# Reshaping a nanobody against a Nocardia PqqD family chaperone

The surface this nanobody covered combined a stretch of β-strand with neighbouring helices. It belonged to a lasso peptide biosynthesis PqqD family chaperone from Nocardia.

Target sequence: MDTTTPRPGLSFVRTEYGGVVLDLKQGEYWRLNPVGAEVFASLLAGDAADPVAAVLDRFDVDAVTAQRDVAELVSHLRAVGLVPS

Starting nanobody: EVQLVESGGGVVQPGGSLRLSCAASGFTVSSSPLYWYRQAAGIERELIAAISVLGETFYVDSVKGRFTISRDNSENTMYLQMNSLRAEDTGLYYCARANFPSKFLFPFSKGYYSWGQGTLVTVSS

Here is the predicted structure of the unmutated complex.
């Protein structure tokens, strides 16, 4: 199943710097830097989500960089099981 | 093959200092999040310090101000400088590496790590 929606059972908390993703059942967590937090928040929104647009809107980066960074982060989120493969 | 080899453990008096080394092979120390854990007898391994791909550092409260995590790319080695050691710092110290490099995601999930074998630190009079 190709999806970028984070799996159920996670809690996302924004911080002053970025964010934290909590796995409530396993007691594990991941920290996200500012760009990572905006991407993850966009993925959680699901509906009209456009994480590349979210990065372009909030950070001074070009579109090619934003596209590459989002793809890379989504790949890492899948590798650690936060987004279903 | 990813390998992590800890060294530098030993016996030290309270108030003393030690520097632990974690020699890496199969990856570069700047390419992955890296961690120090310790394990006292009868207790699960606990995180003590971590460094992200971008060089951001994290410390648990019990070691803040006393321990410093660092890495040296030319020697491909991570270090833990431990100062003002206390008896409760006694334990087996492990280095660990997150299995996937990420600039944006800094995992605190022991199931996704490669581990070293550990080096023993004993703090006693």
């Amino acid at each position: 199943m190709d999806t970028t929606t984070p799996r159920p059972g996670l809690s996302f908390v924004r911080t002053e710097y970025g964010g934290v993703v909590l796995d409530l059942k396993q007691g594990e967590y991941w920290r996200l830097n500012p760009v990572g937090a905006e991407v993850f928040a966009s993925l959680l929104a699901g509906d009209a989500a456009d994480p590349v647009a979210a990065v372009l809107d909030r950070f001074d980066v070009d579109a090619v960089t934003a596209q590459r960074d989002v793809a890379e982060l989504v790949s890492h989120l899948r590798a650690v099981g936060l987004v279903p493969s | 093959e990813v390998q992590l080899v800890e060294s530098g453990g030993g016996v030290v008096q309270p108030g003393g200092s030690l520097r632990l080394s974690c020699a890496a092979s199969g990856f570069t120390v700047s390419s992955s999040p890296l961690y120090w854990y310790r394990q006292a007898a009868g207790i699960e391994r606990e995180l003590i310090a971590a460094i992200s791909v971008l060089g951001e550092t994290f410390y648990v409260d019990s070691v803040k101000g006393r321990f410093t995590i660092s890495r040296d790319n030319s020697e491909n080695t991570m270090y833990l400088q431990m100062n003002s050691l206390r008896a409760e710092d006694t334990g087996l110290y492990y280095c660990a590496r997150a299995n996937f490099p990420s600039k944006f995601l800094f995992p605190f999930s022991k199931g996704y790590y490669s581990w070293g074998q550990g080096t023993l630190v004993t703090v006693s009079s």

All structures and binding changes here were computed, not measured. Numbering runs sequentially along each chain rather than by an antibody scheme. Each step edited the template, meaning the best design so far. Edited residues belong to the binder, and their contact partners to the target.

## Step 1: Y112->N

Y112, in the binder's CDR3 loop, lay against target V80 and hydrogen-bonded to its backbone. The short version for Y112->N: likely much worse binding. No reliable pose emerged; asparagine was perhaps too short to reach V80.

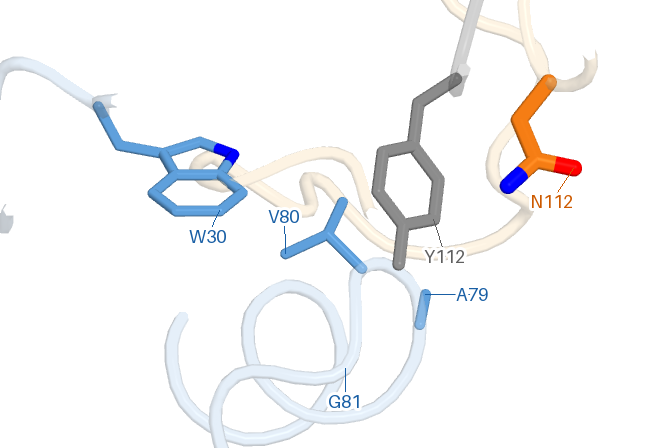
Y112->N overlaid on the template's pose near W30, A79 and V80, with the old side chain gray, the new one orange and target residues blue. Only one of the repeated predictions is pictured each time, with dashes for its possible hydrogen bonds; the text counts only contacts that most of the models share.

## Step 2: F100->L, F106->L and S109->N

In CDR3, F100 touched A79, F106 met R31 through packing and a backbone hydrogen bond, and S109 hydrogen-bonded to E28 and touched W30. Given these edits, the variant was expected to fall far short of the template. Its placement was uncertain, and no single edit could be blamed.

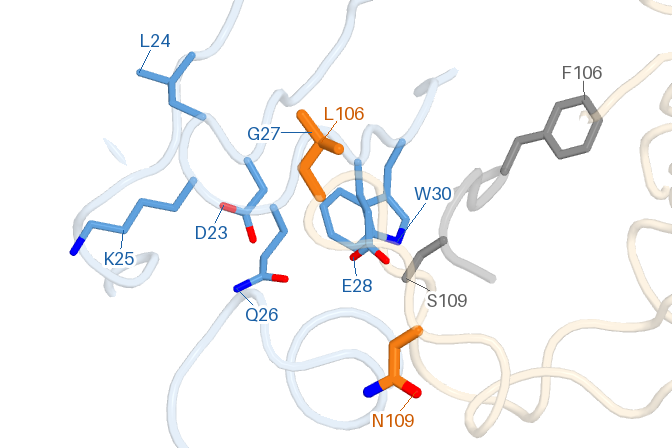
F106->L and S109->N overlaid near target G27, E28 and W30.

## Step 3: Y112->W

Here Y112->W was examined, replacing the tyrosine on V80 with a larger ring system. Predicted binding was greatly diminished, with no dependable pose. Losing the hydroxyl may have mattered in this template.

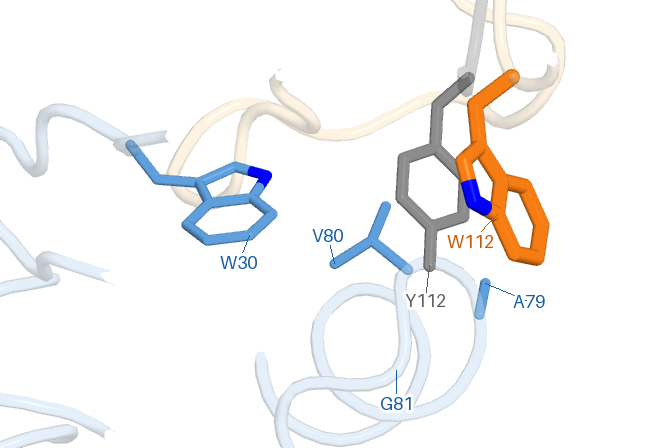
Y112->W overlaid near target W30, A79 and V80.

## Step 4: F104->S

F104 of CDR3 nestled among N33, V35, D69 and L73, sharing a backbone hydrogen bond with N33. F104->S rendered the modelled binder far less sticky. No clear pose resulted; serine presumably left that space largely empty.

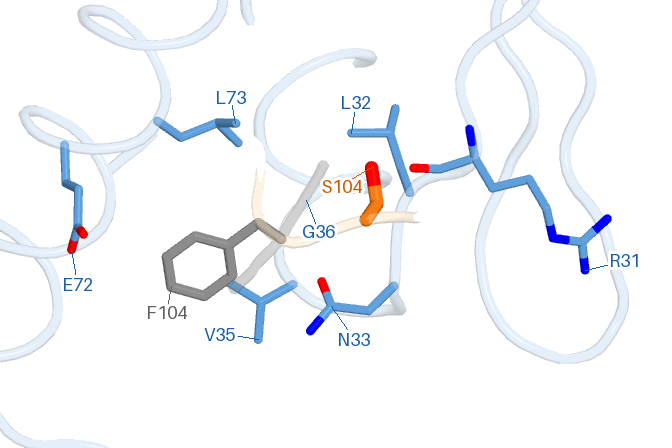
F104->S overlaid near target N33, V35 and L73.

## Step 5: F104->H

F104->H kept a ring at the position contacting V35 and L73. What it did to predicted binding was weaken it sharply. The binder could not be placed reliably, suggesting that a smaller, polar ring suited these greasy neighbours poorly.

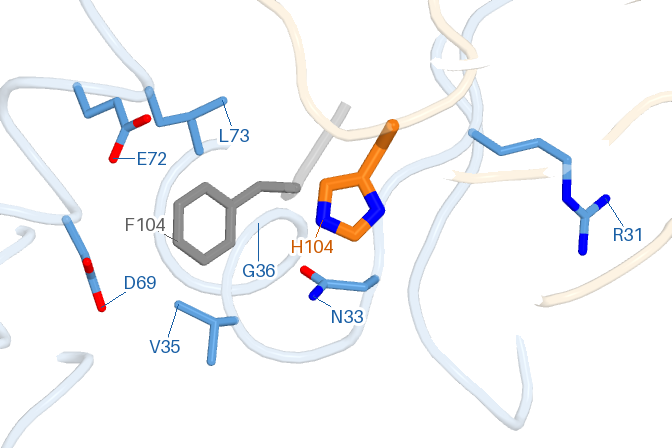
F104->H overlaid near target N33, V35, D69 and L73.

## Step 6: F100->I

F100 rested only on A79. Were the binder to take on F100->I, the expected result would be improved binding. Isoleucine reached H76 and V80 as well as A79, so its branched shape apparently fitted the helix better than a flat ring. This variant became the template.

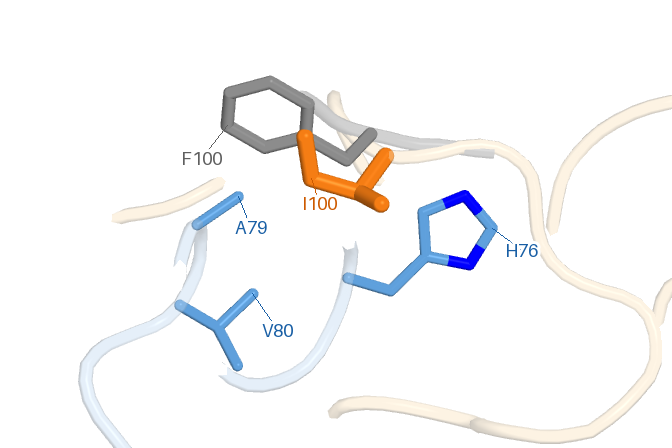
F100->I beside target H76, A79 and V80.

## Step 7: Y112->N

Y112->N again removed the tyrosine bonded to V80, now with binder I100 present. In short, binding was likely far worse. There was no trustworthy pose, and the added helix packing evidently could not compensate.

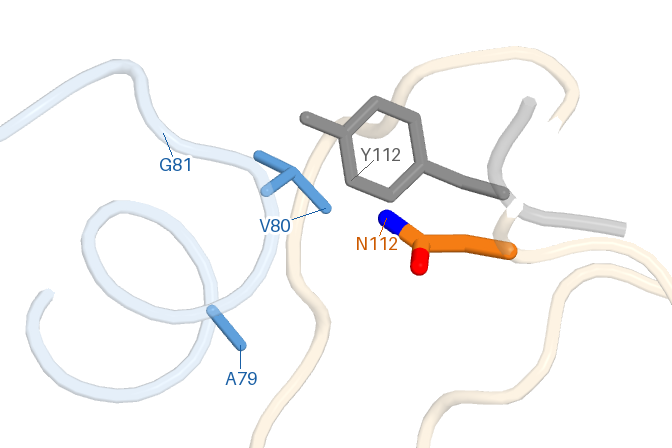
Y112->N overlaid near target A79, V80 and G81.

## Step 8: I100->H

I100 spanned H76, A79 and V80. Given I100->H, the variant was expected to fall short of the template. Histidine touched only A79, as phenylalanine had, supporting the idea that flat rings fitted this patch less well.

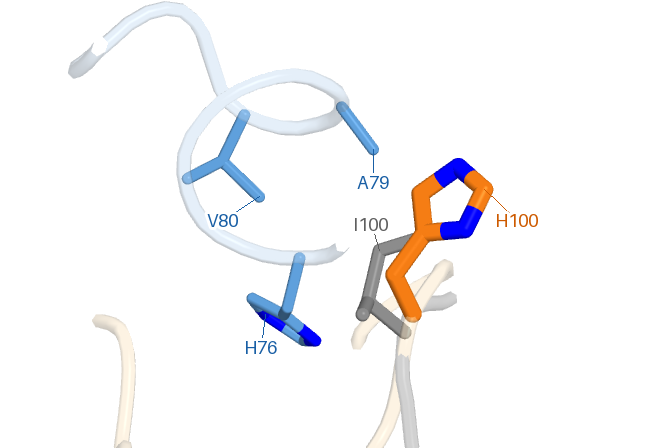
I100->H beside target H76, A79 and V80.

## Step 9: I100->L, F108->L and S109->N

Here three edits were examined together. I100 covered the helix, S109 contacted E28 and W30, and F108 leaned on Y29 and R31, pairing backbones with Y29. Computed binding was greatly diminished, and no convincing pose explained why. Leucine at 100 and asparagine at 109 also appeared in step 2, but neither was tested alone.

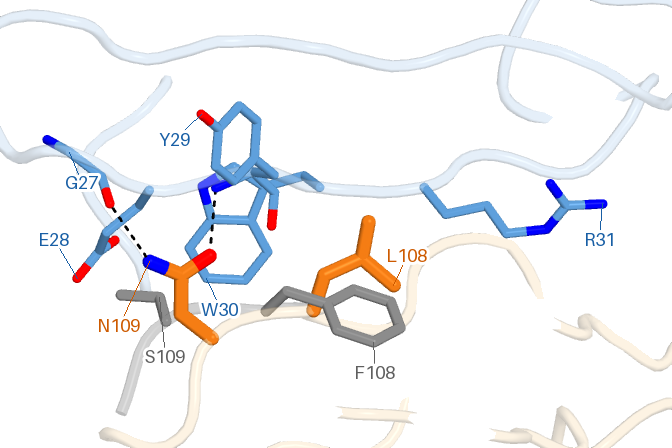
F108->L and S109->N beside target E28, Y29, W30 and R31.

## Step 10: F106->M

F106 lay against R31 and paired with its backbone. F106->M rendered the binder far stickier in the prediction. Methionine kept the backbone bond but gave up the packing, while binder F58, in CDR2, gained contact with R31. A slimmer, flexible side chain may have let F58 approach. Although binder I100 lost V80 and binder S109 lost W30, this became the template.

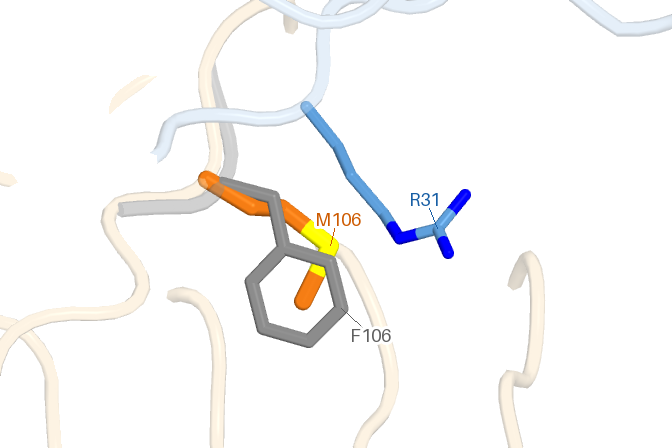
F106->M beside target R31.

## Step 11: S102->W

S102, in CDR3, sat against H76 and hydrogen-bonded to it. What S102->W did to modelled binding was weaken it severely. No reliable pose remained; tryptophan probably crowded the helix and sacrificed serine's bond.

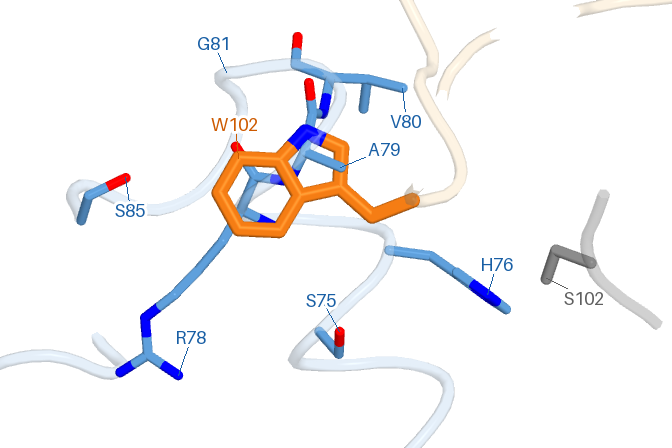
S102->W overlaid near target H76, A79 and V80.

## Step 12: L54->D, F104->Q and M106->W

L54 of CDR2 grazed N33, F104 filled the site by V35 and L73, and M106 paired with R31's backbone. Were the binder to take on all three edits, the predicted result would be a large loss of binding. With no settled pose, the added charge, lost ring and extra bulk all remained suspects.

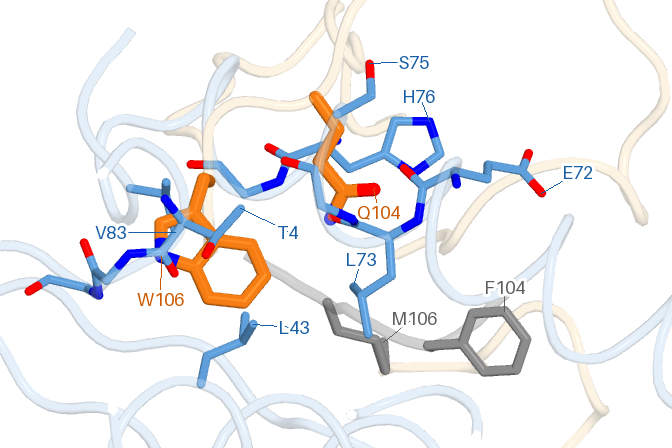
F104->Q and M106->W overlaid near target L73, H76 and L77.

## Step 13: P107->Y

P107, in CDR3, rested on W30. The short version for P107->Y: likely much worse binding. Placement was uncertain, but proline's rigid ring may have shaped the loop for pairing with the target strand.

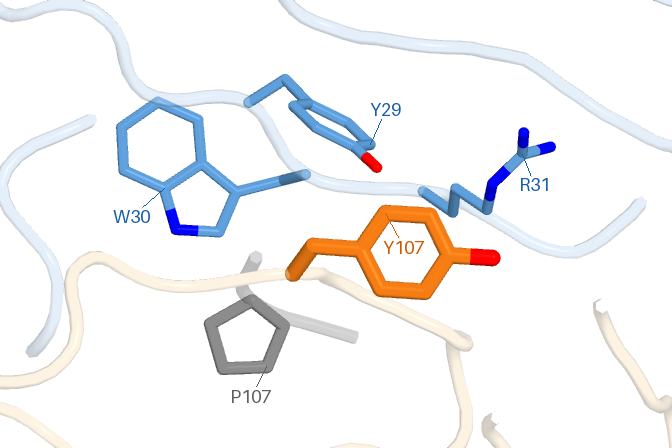
P107->Y overlaid near target Y29, W30 and R31.

## Step 14: F104->M

F104 held its ring among N33, V35, D69 and L73. Given F104->M, the variant was expected to trail the template by a wide margin. It lacked a credible pose, suggesting that hydrophobicity without the ring's shape was insufficient.

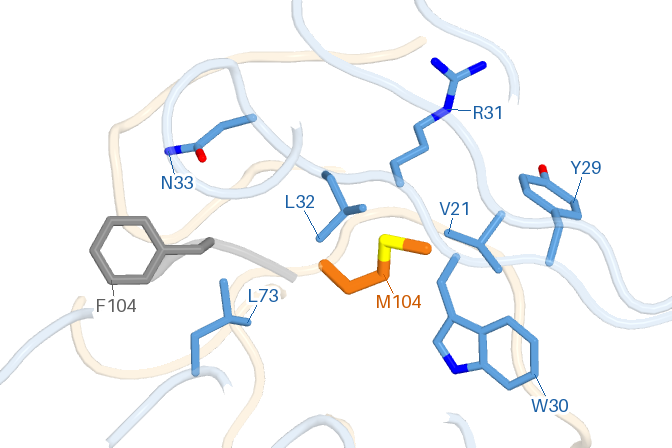
F104->M overlaid near target L32, N33 and L73.

## Step 15: E56->V

Here E56->V was examined, at a CDR2 position that only brushed Y17 and N33. Predicted binding was greatly diminished, leaving no dependable pose. Such light contacts did not explain the loss.

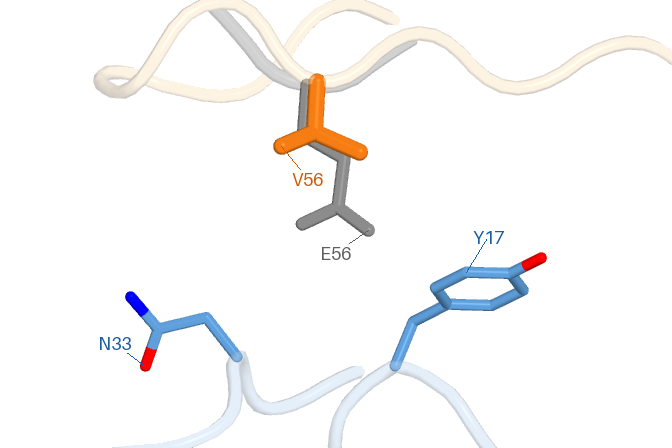
E56->V overlaid near target Y17 and N33.

## Step 16: F104->Y

F104->Y added a hydroxyl to the ring contacting N33, V35, D69 and L73. It left the modelled binder about as sticky as before. Tyrosine kept those contacts and added a hydrogen bond to D69, perhaps offset by the cost of shedding water. The template stayed unchanged.

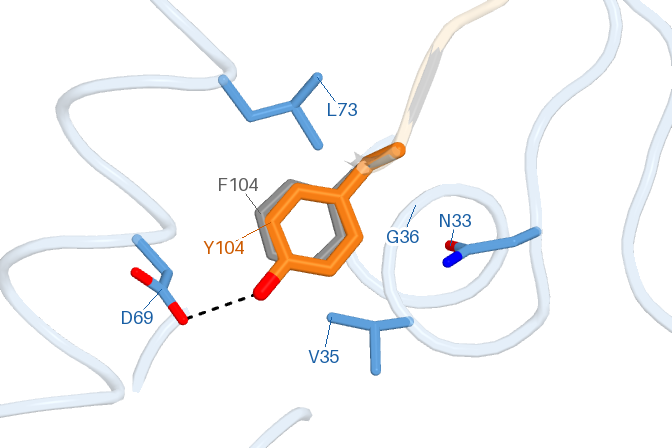
F104->Y beside target N33, V35, D69 and L73.

## Step 17: M106->I

M106 held R31 through its backbone. What M106->I did to computed binding was weaken it greatly. That bond survived, but the pose shifted: binder L105 left H76, and binder Y112 lost its hydrogen bond to V80. Branching next to the backbone may have distorted the loop.

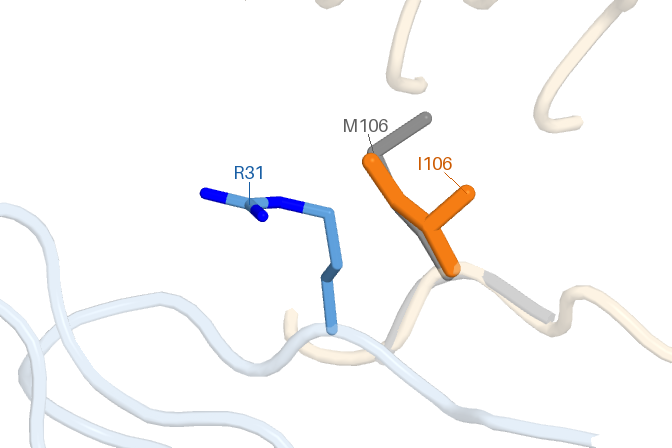
M106->I beside target R31.

## Step 18: F104->Y, F108->L and Y112->W

F104 occupied the site beside D69, F108 lay along Y29 and R31, and Y112 bonded to V80. Were the binder to take on these edits, the expected result would be improved binding. Y104 added its hydrogen bond to D69, and L108 kept phenylalanine's contacts. W112 traded the V80 bond for one to E28 while touching W30 and V80.

Elsewhere in the binder, I100 regained V80 but left A79, S109 bonded to Y29's backbone, and P101 and L105 lost contacts with H76. Since Y112->W alone had fared poorly in an earlier template and F104->Y alone was about neutral, the gain probably depended on context. All three edits were kept.

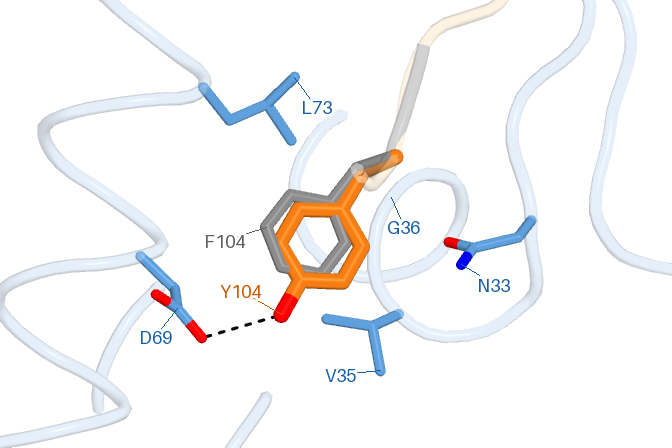
F104->Y beside target N33, V35, D69 and L73.

## What this target wants from a binder

The best design came from step 18 and carried F100->I, F104->Y, F106->M, F108->L and Y112->W. It was predicted to bind far better than the start, through a confidently modelled interface.

Final nanobody: EVQLVESGGGVVQPGGSLRLSCAASGFTVSSSPLYWYRQAAGIERELIAAISVLGETFYVDSVKGRFTISRDNSENTMYLQMNSLRAEDTGLYYCARANIPSKYLMPLSKGWYSWGQGTLVTVSS

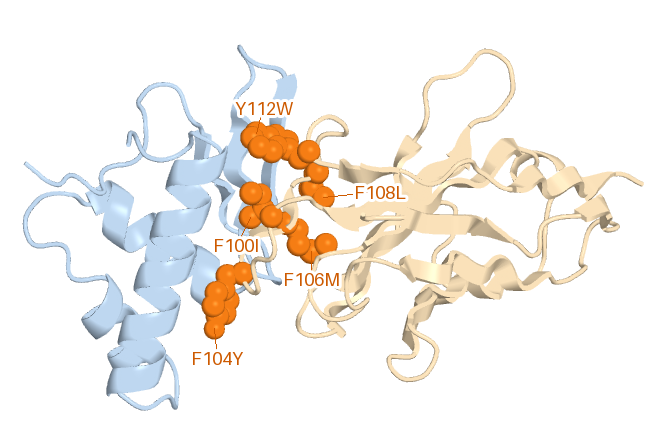
The final complex, with the target pale blue, the binder pale orange and side chains differing from the start as orange spheres.

The predictions favored a CDR3 running along the target strand, with binder positions 104, 106 and 108 pairing backbones with N33, R31 and Y29. They preferred phenylalanine or tyrosine at 104, flexible, unbranched methionine at 106, and proline at 107 against W30. Position 108 accepted leucine in the final combination.

Toward the helix, they favored isoleucine at binder 100 and a small, hydrogen-bonding serine at 102. Position 112 needed an aromatic hydrogen-bond donor: tyrosine, or tryptophan in the final context. Binder L105 against W30, L32 and L77, and binder K103's salt bridge to D69, also featured but were never varied.

The predictions argued against small or non-aromatic residues at 104, histidine at 100, bulk at 102, β-branching at 106, asparagine at 112, and assuming that a lightly touching binder residue such as E56 was free to change.